Single and combined mutations in a three-dimensional puzzle: an 84-residue minibinder against a STAS domain, trial by trial

The target is a STAS domain-containing protein from Micromonosporaceae.

Target sequence: MTTPLQITTGHTADGGAQLRAVGEIDLTNAEQFADRLRAALSPGVRLQVDLTRVDYLDSAALATLFAHAEQLDIRISPLNEALLVFSGLDQLATVEVVPSGGDADGSGDGRGRL
Starting binder, the baseline for trial 1: MKKRKKKTIEEVAEENAKLLYEFSKGDEELMKKIAELAELVEKGDTKEAYEKEREIRKSKKDRIFDILLIGFIAVVVALAAANQ

Computed backbone of the complex, before any changes:
């Protein structure tokens, strides 16, 4: 059974390429995510990947981000900050943490920021 | 802007391996399982590697370890693909 994932491509206000994902990315849809991301890439051109409405990123999704990290400007919610920082992805890609990247102020466990 | 420190994917993989080792040292069985996982990735058995990763996380049941293992497999899979 495939986990629901919505992927939209377009452009930022500055005209740069953007890919936005909504939902969860797991093994059932990670290939779809990888295919869509690669399709949005152009050699030597940066891509904004907006993951602020993604609640879960599995290891396969993260591998896709690592594979193209040097071309990516990644936007995430605070929920996924620890994953990107402790994995070291923020050392390869540009990462921006966007509070409430669509409304969810859901650092719901209250542990605070590291 | 003061964030011009770009690392290579190899350097990130090394750092991930160090963190995972520091978390796992002293647990010989866990270290063996992690080595087997890395071997699956090196052989290109990526689907099996993701399944092994899940098994390891179920046996350890630790949130910090989960993040470290997820990051480790992700970076080594990406690194292996880059070496094609």

Every structure and every binding outcome below is a computer prediction, and nothing here was measured in a lab.

1. Trial 1 made two mutations, K3->R + A78->I. K3 sits in the binder's leading loop and had no steady contact with the target. A78, on helix 4, lay against the target's F66 and A67. With K3->R + A78->I installed, the design was predicted to prove an inferior binder, by a plain margin, so the baseline stayed as it was. R3 still touched nothing steadily. I78 kept A67, picked up the target's A63 and lost F66. The binder's I9 reached F66 instead, R57 formed a hydrogen bond to the target's Y56, and I73 met S59. A likely reason is that the bulkier isoleucine fitted less well where alanine had been, though the trial did not separate the two mutations.

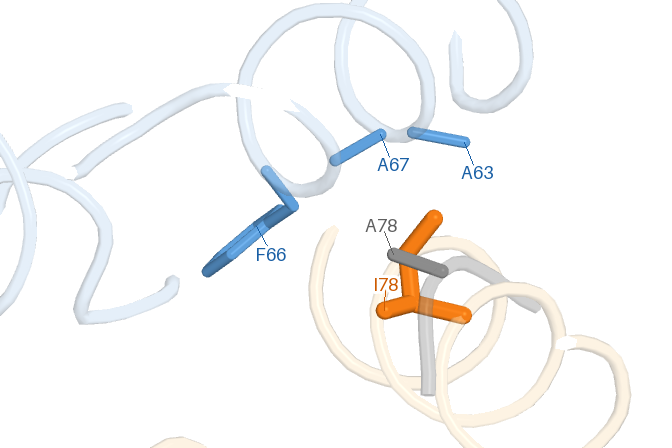
Close-up of A78->I, with the old side chain gray, the new one orange, and the target's A63, F66 and A67 blue. Throughout, dashed lines are the polar contacts of just the one model drawn; the discussion ignores those that don't recur across predictions.

2. Trial 2 was K7->H + N16->H. K7, in the leading loop, touched the target's Q91 and also joined it through a hydrogen bond between the two backbones. N16, on helix 1, rested on S87 and used its side chain to hydrogen-bond that residue's backbone. Predicted affinity following K7->H + N16->H turned out far lower, and the baseline was kept. H7 still touched Q91, but the backbone hydrogen bond was gone. H16 kept its contacts with S87 and added a hydrogen bond to the backbone of F86. The lost bond at Q91 may be part of the cost, since the extra one at F86 clearly didn't make up for whatever went wrong.

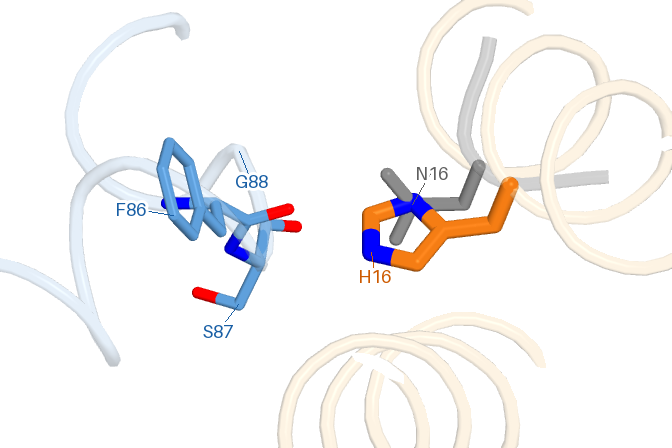
Close-up of N16->H beside the target's F86, S87 and G88.

3. Trial 3 was a single mutation, Y50->D. Y50 is on helix 3, where its ring lay over the target's L27, S59 and A60. Y50->D yielded a binder that, compared to the baseline, was predicted to grip the target far less firmly, so it was dropped. D50 kept only L27. Elsewhere, the binder's R57 gained a hydrogen bond to Y56 and I73 gained contact with S59, which was not enough to compensate. The probable reason is that aspartate is small and charged, so it can't replace the broad aromatic surface that had covered L27 and A60.

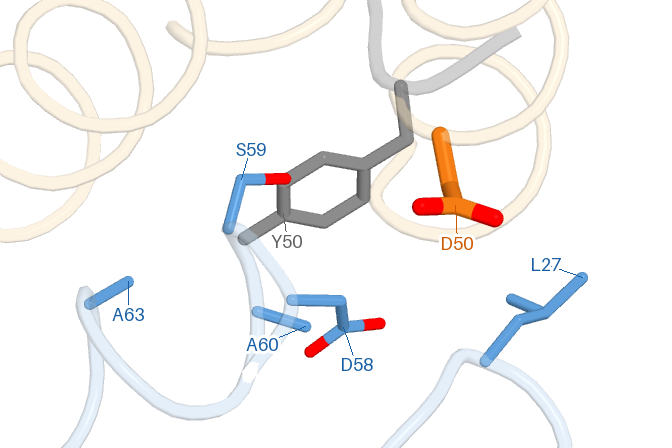
Close-up of Y50->D beside the target's L27, D58, S59, A60 and A63.

4. Trial 4 was V12->A. V12, on helix 1, sat against the target's F66, G88 and L92. The comment attached to V12->A: it seemed to hurt predicted binding, plainly though not drastically, and the baseline stood. A12 made only faint contact with S87, G88 and L92, and none with F66. The binder's A78 also let go of A67. In return, N16 gained a hydrogen bond to the backbone of F86, and L68 came to rest on F86. The simplest inference is that alanine is too small to fill the greasy space valine had occupied.

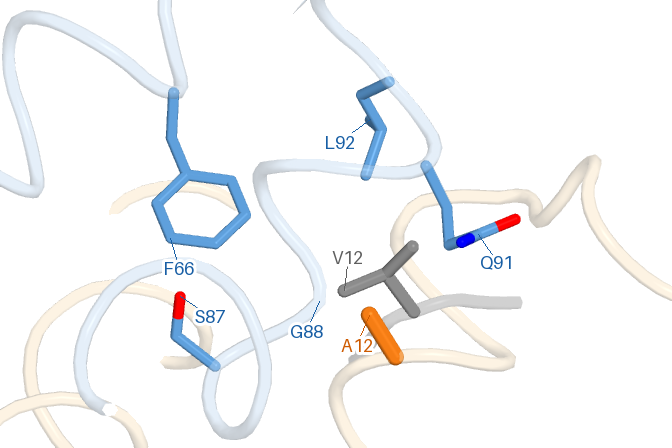
Close-up of V12->A beside the target's F66, S87, G88, Q91 and L92.

5. Trial 5 went back to the leading loop with K3->E, which reverses the charge at a residue with no steady target contact. As long as K3->E was included, the binder was predicted to track the baseline closely. With nothing gained, the baseline was left unchanged. E3 had no steady contact either, and the only listed difference was the binder's I9 reaching the target's F66. The side chain probably sits too far from the target for its charge to count for much.

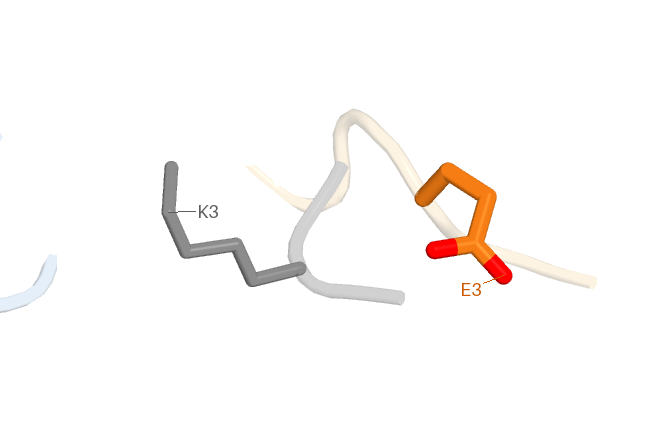
Close-up of K3->E, with the old binder laid onto the new pose and no target residue near enough to be drawn.

6. Trial 6 was R63->N + A74->L, both on helix 4. R63 had no steady contact with the target. A74 sat against the target's L62, A63 and F66. With R63->N + A74->L installed, the design was predicted to prove a far inferior binder, and the baseline was retained. The model could not settle on a trustworthy placement for this version, so no new contacts can be read from it. One possible reason is that leucine is too big for a spot where alanine already lay close to three target residues, but R63->N came along with it and can't be cleared.

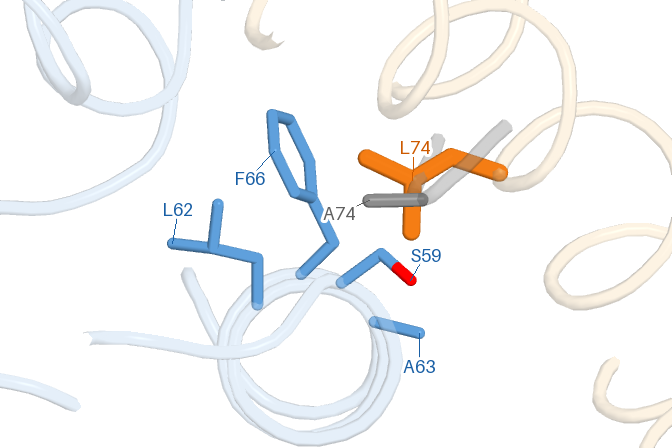
Close-up of A74->L beside the target's S59, L62, A63 and F66.

7. Trial 7 put in two tyrosines, N16->Y + I70->Y. N16, on helix 1, touched S87 and hydrogen-bonded its backbone. I70, on helix 4, lay against the target's S59 and L83. Predicted affinity following N16->Y + I70->Y turned out far lower, and neither mutation was carried forward. Again the predicted complex was too uncertain for its contacts to be trusted. Two bulky rings replacing smaller side chains may have been hard to accommodate, but the trial doesn't say which one did the damage.

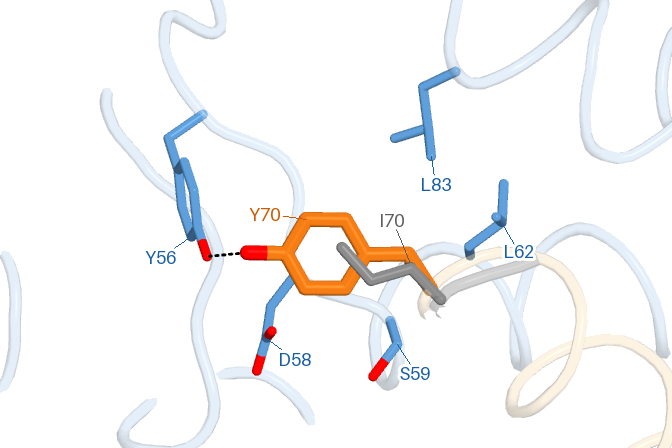
Close-up of I70->Y beside the target's Y56, D58, S59, L62 and L83.

8. Trial 8 was K5->E, another charge reversal in the leading loop. K5 had no steady contact with the target. K5->E yielded a binder that, compared to the baseline, was predicted to grip the target just as firmly, so the baseline did not change. E5 had no steady contact either, and nothing else at the interface was listed as different. As with K3, a side chain that doesn't reach the target probably has little say in binding.

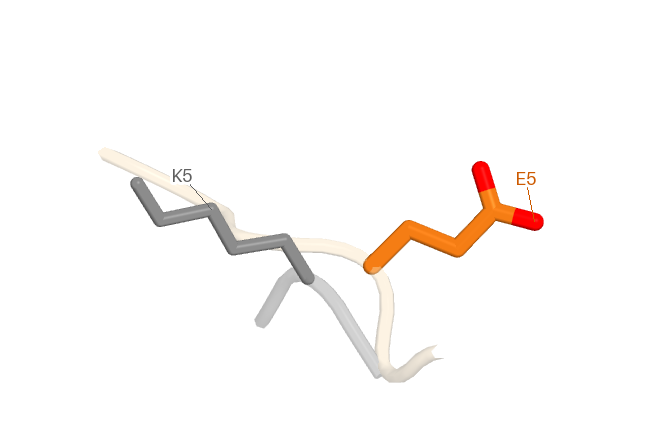
Close-up of K5->E, with no target residue near enough to be drawn.

9. Trial 9 returned to helix 4 with I70->L, a swap between two greasy side chains of the same size. I70 touched the target's S59 and L83. The comment attached to I70->L: it seemed to hurt predicted binding, by a plain margin, and I70 stayed in the baseline. L70 touched the same two residues, S59 and L83, so the contacts do not explain the drop. The two side chains branch at different points, and that may matter here, but this is only a guess.

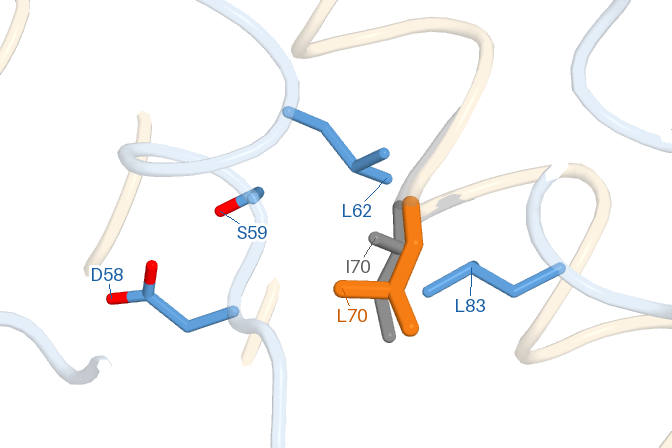
Close-up of I70->L beside the target's D58, S59, L62 and L83.

10. Trial 10 was T8->I. T8 is in the leading loop, just before helix 1, and only grazed the target's L92. As long as T8->I was included, the binder was predicted to underperform the baseline by a wide margin, so T8 was kept. I8 settled on the target's Q91, while the binder's K7 lost its contact there. V12 lost both F66 and L92 and touched S87 instead. K5 gained a salt bridge with the target's E70 and a contact with L92. The likely reason is that the greasier side chain disturbed its neighbors, with the new contacts failing to repay the loss of V12's greasy ones.

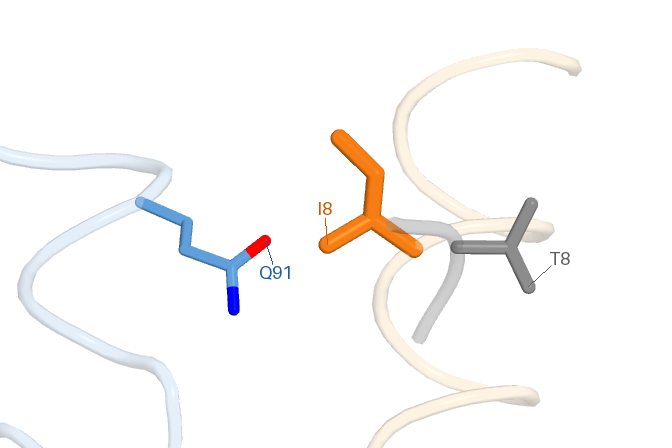
Close-up of T8->I beside the target's Q91, with the old binder laid onto the new pose.

11. Trial 11 was I70->R, at the helix 4 position where isoleucine touched the target's S59 and L83. With I70->R installed, the design was predicted to prove a superior binder, by a plain margin, and it became the new baseline. R70 kept S59 and L83, added contact with the target's Y56, and used its side chain to hydrogen-bond the backbone of L57. The inference is that this spot has greasy and polar surface side by side. Arginine's long chain can cover the first while its charged end serves the second, which neither isoleucine nor leucine can do.

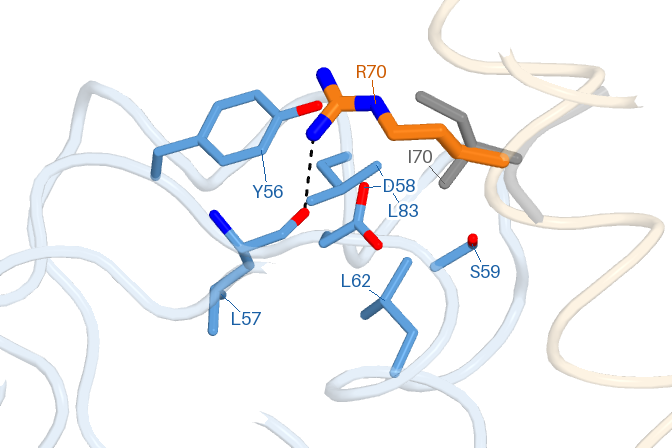
Close-up of I70->R beside the target's Y56, L57, D58, S59, L62 and L83.

12. Trial 12, built on the R70 baseline, was R4->Y + E53->R. R4, in the leading loop, had no steady target contact. E53, on helix 3, hydrogen-bonded the target's S59 but also sat near D58, which carries the same negative charge. Predicted affinity following R4->Y + E53->R turned out lower, and the baseline held. Y4 touched nothing steadily. R53 formed a salt bridge with D58, but the binder's R57 lost the one it already had there, and the hydrogen bond to S59 disappeared. I73 gained contact with S59. It looks as though one salt bridge was traded for another at the price of a hydrogen bond, though R4->Y can't be ruled out as a contributor.

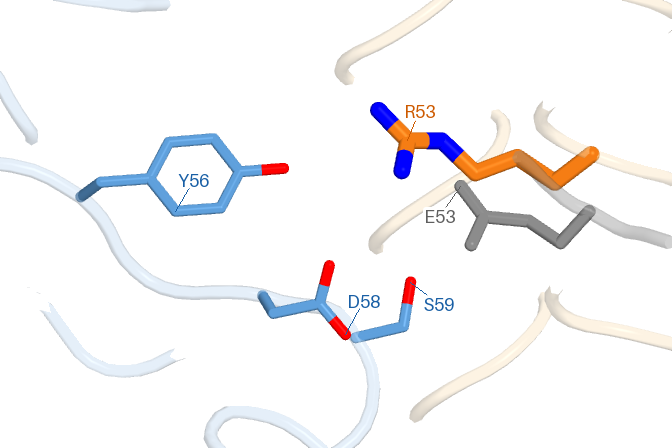
Close-up of E53->R beside the target's Y56, D58 and S59.

13. Trial 13 was K7->R + A74->F. K7 touched the target's Q91 from the leading loop, and A74, on helix 4, sat against L62, A63 and F66. K7->R + A74->F yielded a binder that, compared to the baseline, was predicted to grip the target far less firmly, so both mutations were discarded. The placement was too uncertain to read any new contacts. Phenylalanine is much larger than alanine, and crowding at position 74 is a reasonable suspicion, but K7->R changed at the same time.

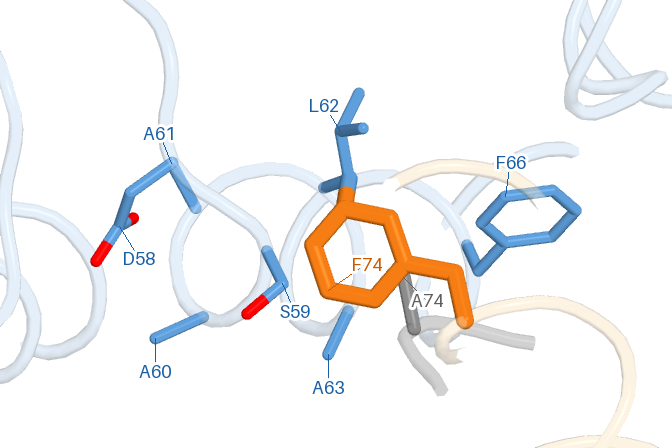
Close-up of A74->F beside the target's D58, S59, A60, A61, L62, A63 and F66.

14. Trial 14 was K5->R + L19->M. K5, in the leading loop, had no steady contact, and L19, on helix 1, only brushed the target's F86. The comment attached to K5->R + L19->M: the pair seemed not to matter for predicted binding, and the baseline was left alone. R5 still had no steady contact. M19 did lie more fully against F86, yet this brought no visible gain. The contacts don't say why; the extra touch may simply be worth little at the edge of the interface.

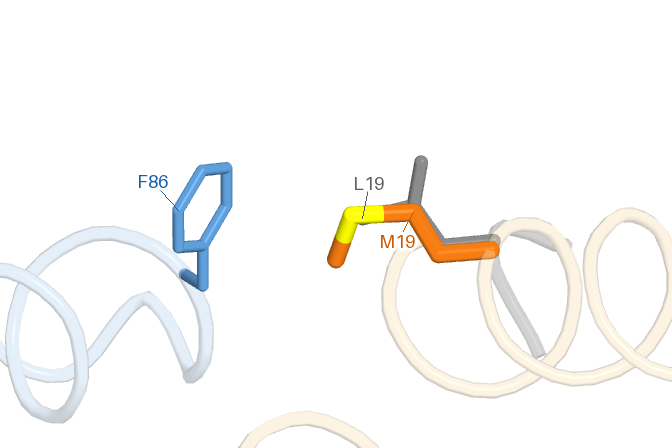
Close-up of L19->M beside the target's F86.

15. Trial 15 was I67->V + R70->L, both on helix 4. I67 touched the target's A82, L83 and F86. R70 touched Y56, S59 and L83 and hydrogen-bonded the backbone of L57. As long as I67->V + R70->L was included, the binder was predicted to underperform the baseline by a wide margin, so I67 and R70 stayed. V67 lost A82 but kept L83 and F86. L70 kept S59 and L83 but lost Y56 and the hydrogen bond. The loss of arginine's polar reach probably contributed, along with valine's smaller greasy surface, in proportions the trial can't reveal.

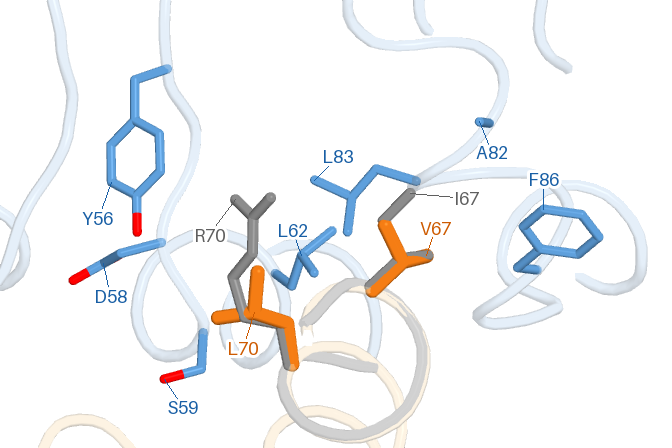
Close-up of R70->L and I67->V beside the target's Y56, D58, S59, L62, A82, L83 and F86.

16. Trial 16 was L19->V, a trim to the helix 1 side chain that only brushed the target's F86. With L19->V installed, the design was predicted to prove an equivalent binder, and the baseline was not replaced. V19 had no steady contact with the target. So slight a touch was probably contributing little, which is why losing it cost nothing noticeable.

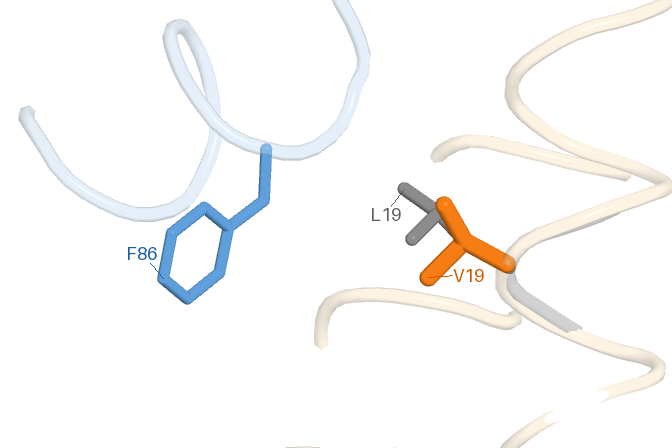
Close-up of L19->V beside the target's F86.

17. Trial 17 was Y50->F + E53->D, two conservative swaps on helix 3. Y50 covered the target's L27, S59 and A60. E53 hydrogen-bonded S59 while sitting near the like-charged D58. Predicted affinity following Y50->F + E53->D turned out higher, by a plain margin, and the pair became the new baseline. F50 kept all three contacts and added the target's A63. D53 kept the hydrogen bond to S59, and also the awkward closeness to D58. A ring without the polar hydroxyl may suit these mostly greasy neighbors better, but the pair was tested together, so the gain can't be assigned to either mutation.

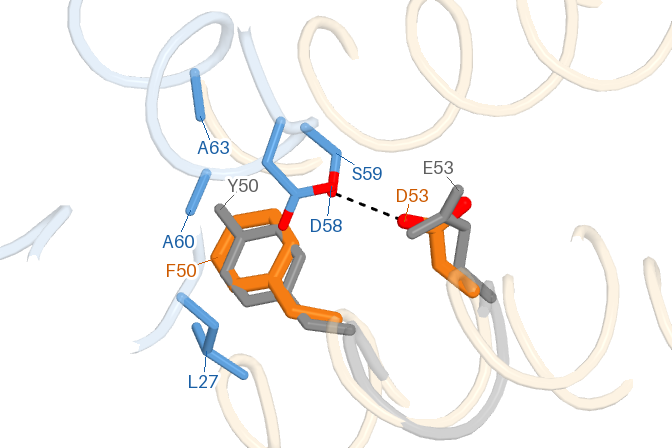
Close-up of Y50->F and E53->D beside the target's L27, D58, S59, A60 and A63.

18. Trial 18 was K7->L + V12->S. K7 touched the target's Q91 from the leading loop, and V12, on helix 1, lay against F66, G88 and L92. K7->L + V12->S yielded a binder that, compared to the baseline, was predicted to grip the target far less firmly, and it was rejected. L7 still touched Q91. S12 made only faint contact with S87, G88 and L92 and lost F66, while the binder's I9 lost L92. Serine is small and polar, so it probably served this greasy patch poorly, though K7->L may have added to the harm.

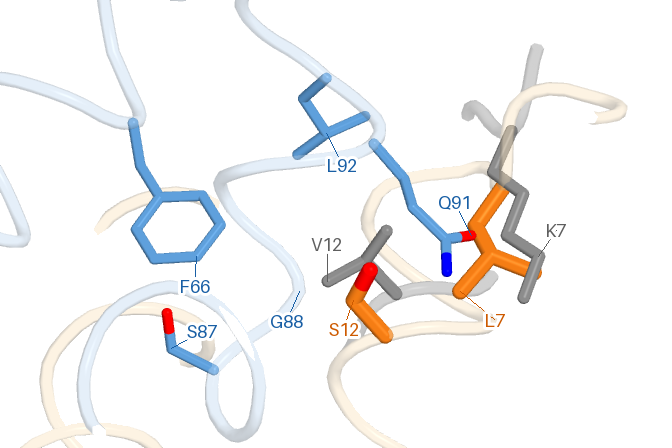
Close-up of V12->S and K7->L beside the target's F66, S87, G88, Q91 and L92.

The best design overall was the one from trial 17, which carries I70->R, Y50->F and E53->D and is predicted to bind far more strongly than the starting binder.

Final binder sequence: MKKRKKKTIEEVAEENAKLLYEFSKGDEELMKKIAELAELVEKGDTKEAFEKDREIRKSKKDRIFDILLRGFIAVVVALAAANQ

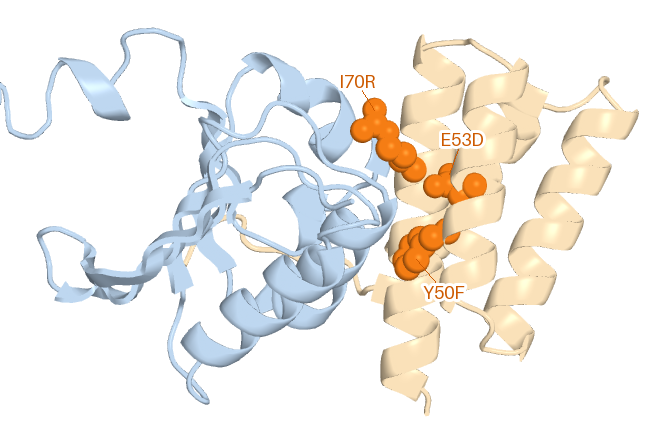
The whole final complex, with the target pale blue, the binder pale orange, and the side chains that differ from the start shown as orange spheres.

What this target wants from a binder, as far as the predictions go, is a greasy core with a polar rim. The core is formed by the target's L62, A63, F66 and A67, with L83, F86 and L92 around it. The binder's helix 4 meets much of it, and there the predictions favor small side chains at 74 and 78. Every larger replacement tried at those two positions was predicted to do worse, though always with a second mutation alongside. Position 67 does well with isoleucine; valine was tried only together with the loss of R70.

On helix 1, position 12 favors a greasy side chain at least as large as valine. Alanine alone was predicted to weaken binding, and serine did badly in a pair. Asparagine at 16, which hydrogen-bonds the backbone of S87, is worth keeping, since histidine and tyrosine both appeared in much weaker designs, though never alone.

On helix 3, position 50 wants an aromatic ring over the target's L27, S59 and A60. Aspartate there was predicted to be very costly, while phenylalanine was part of an improvement. At 53, a short acid that hydrogen-bonds S59 is compatible with the best design, even with D58 nearby, and R57 already supplies the positive charge for D58.

Position 70 gives the clearest lesson. Arginine on its own was predicted to beat isoleucine, and leucine on its own to fall below it, so a long side chain with a positive end is favored beside Y56, L57 and S59.

In the leading loop, keep T8, because isoleucine there was predicted to be very harmful. Lysine at 7 is the cautious choice, as all three replacements came in poor designs but never alone. Positions 3, 5 and 19 look tolerant, so they offer room to adjust other properties but little prospect of stronger predicted binding. The main things to avoid are bulk at 74 and 78, a charge at 50, and a small or polar side chain at 12.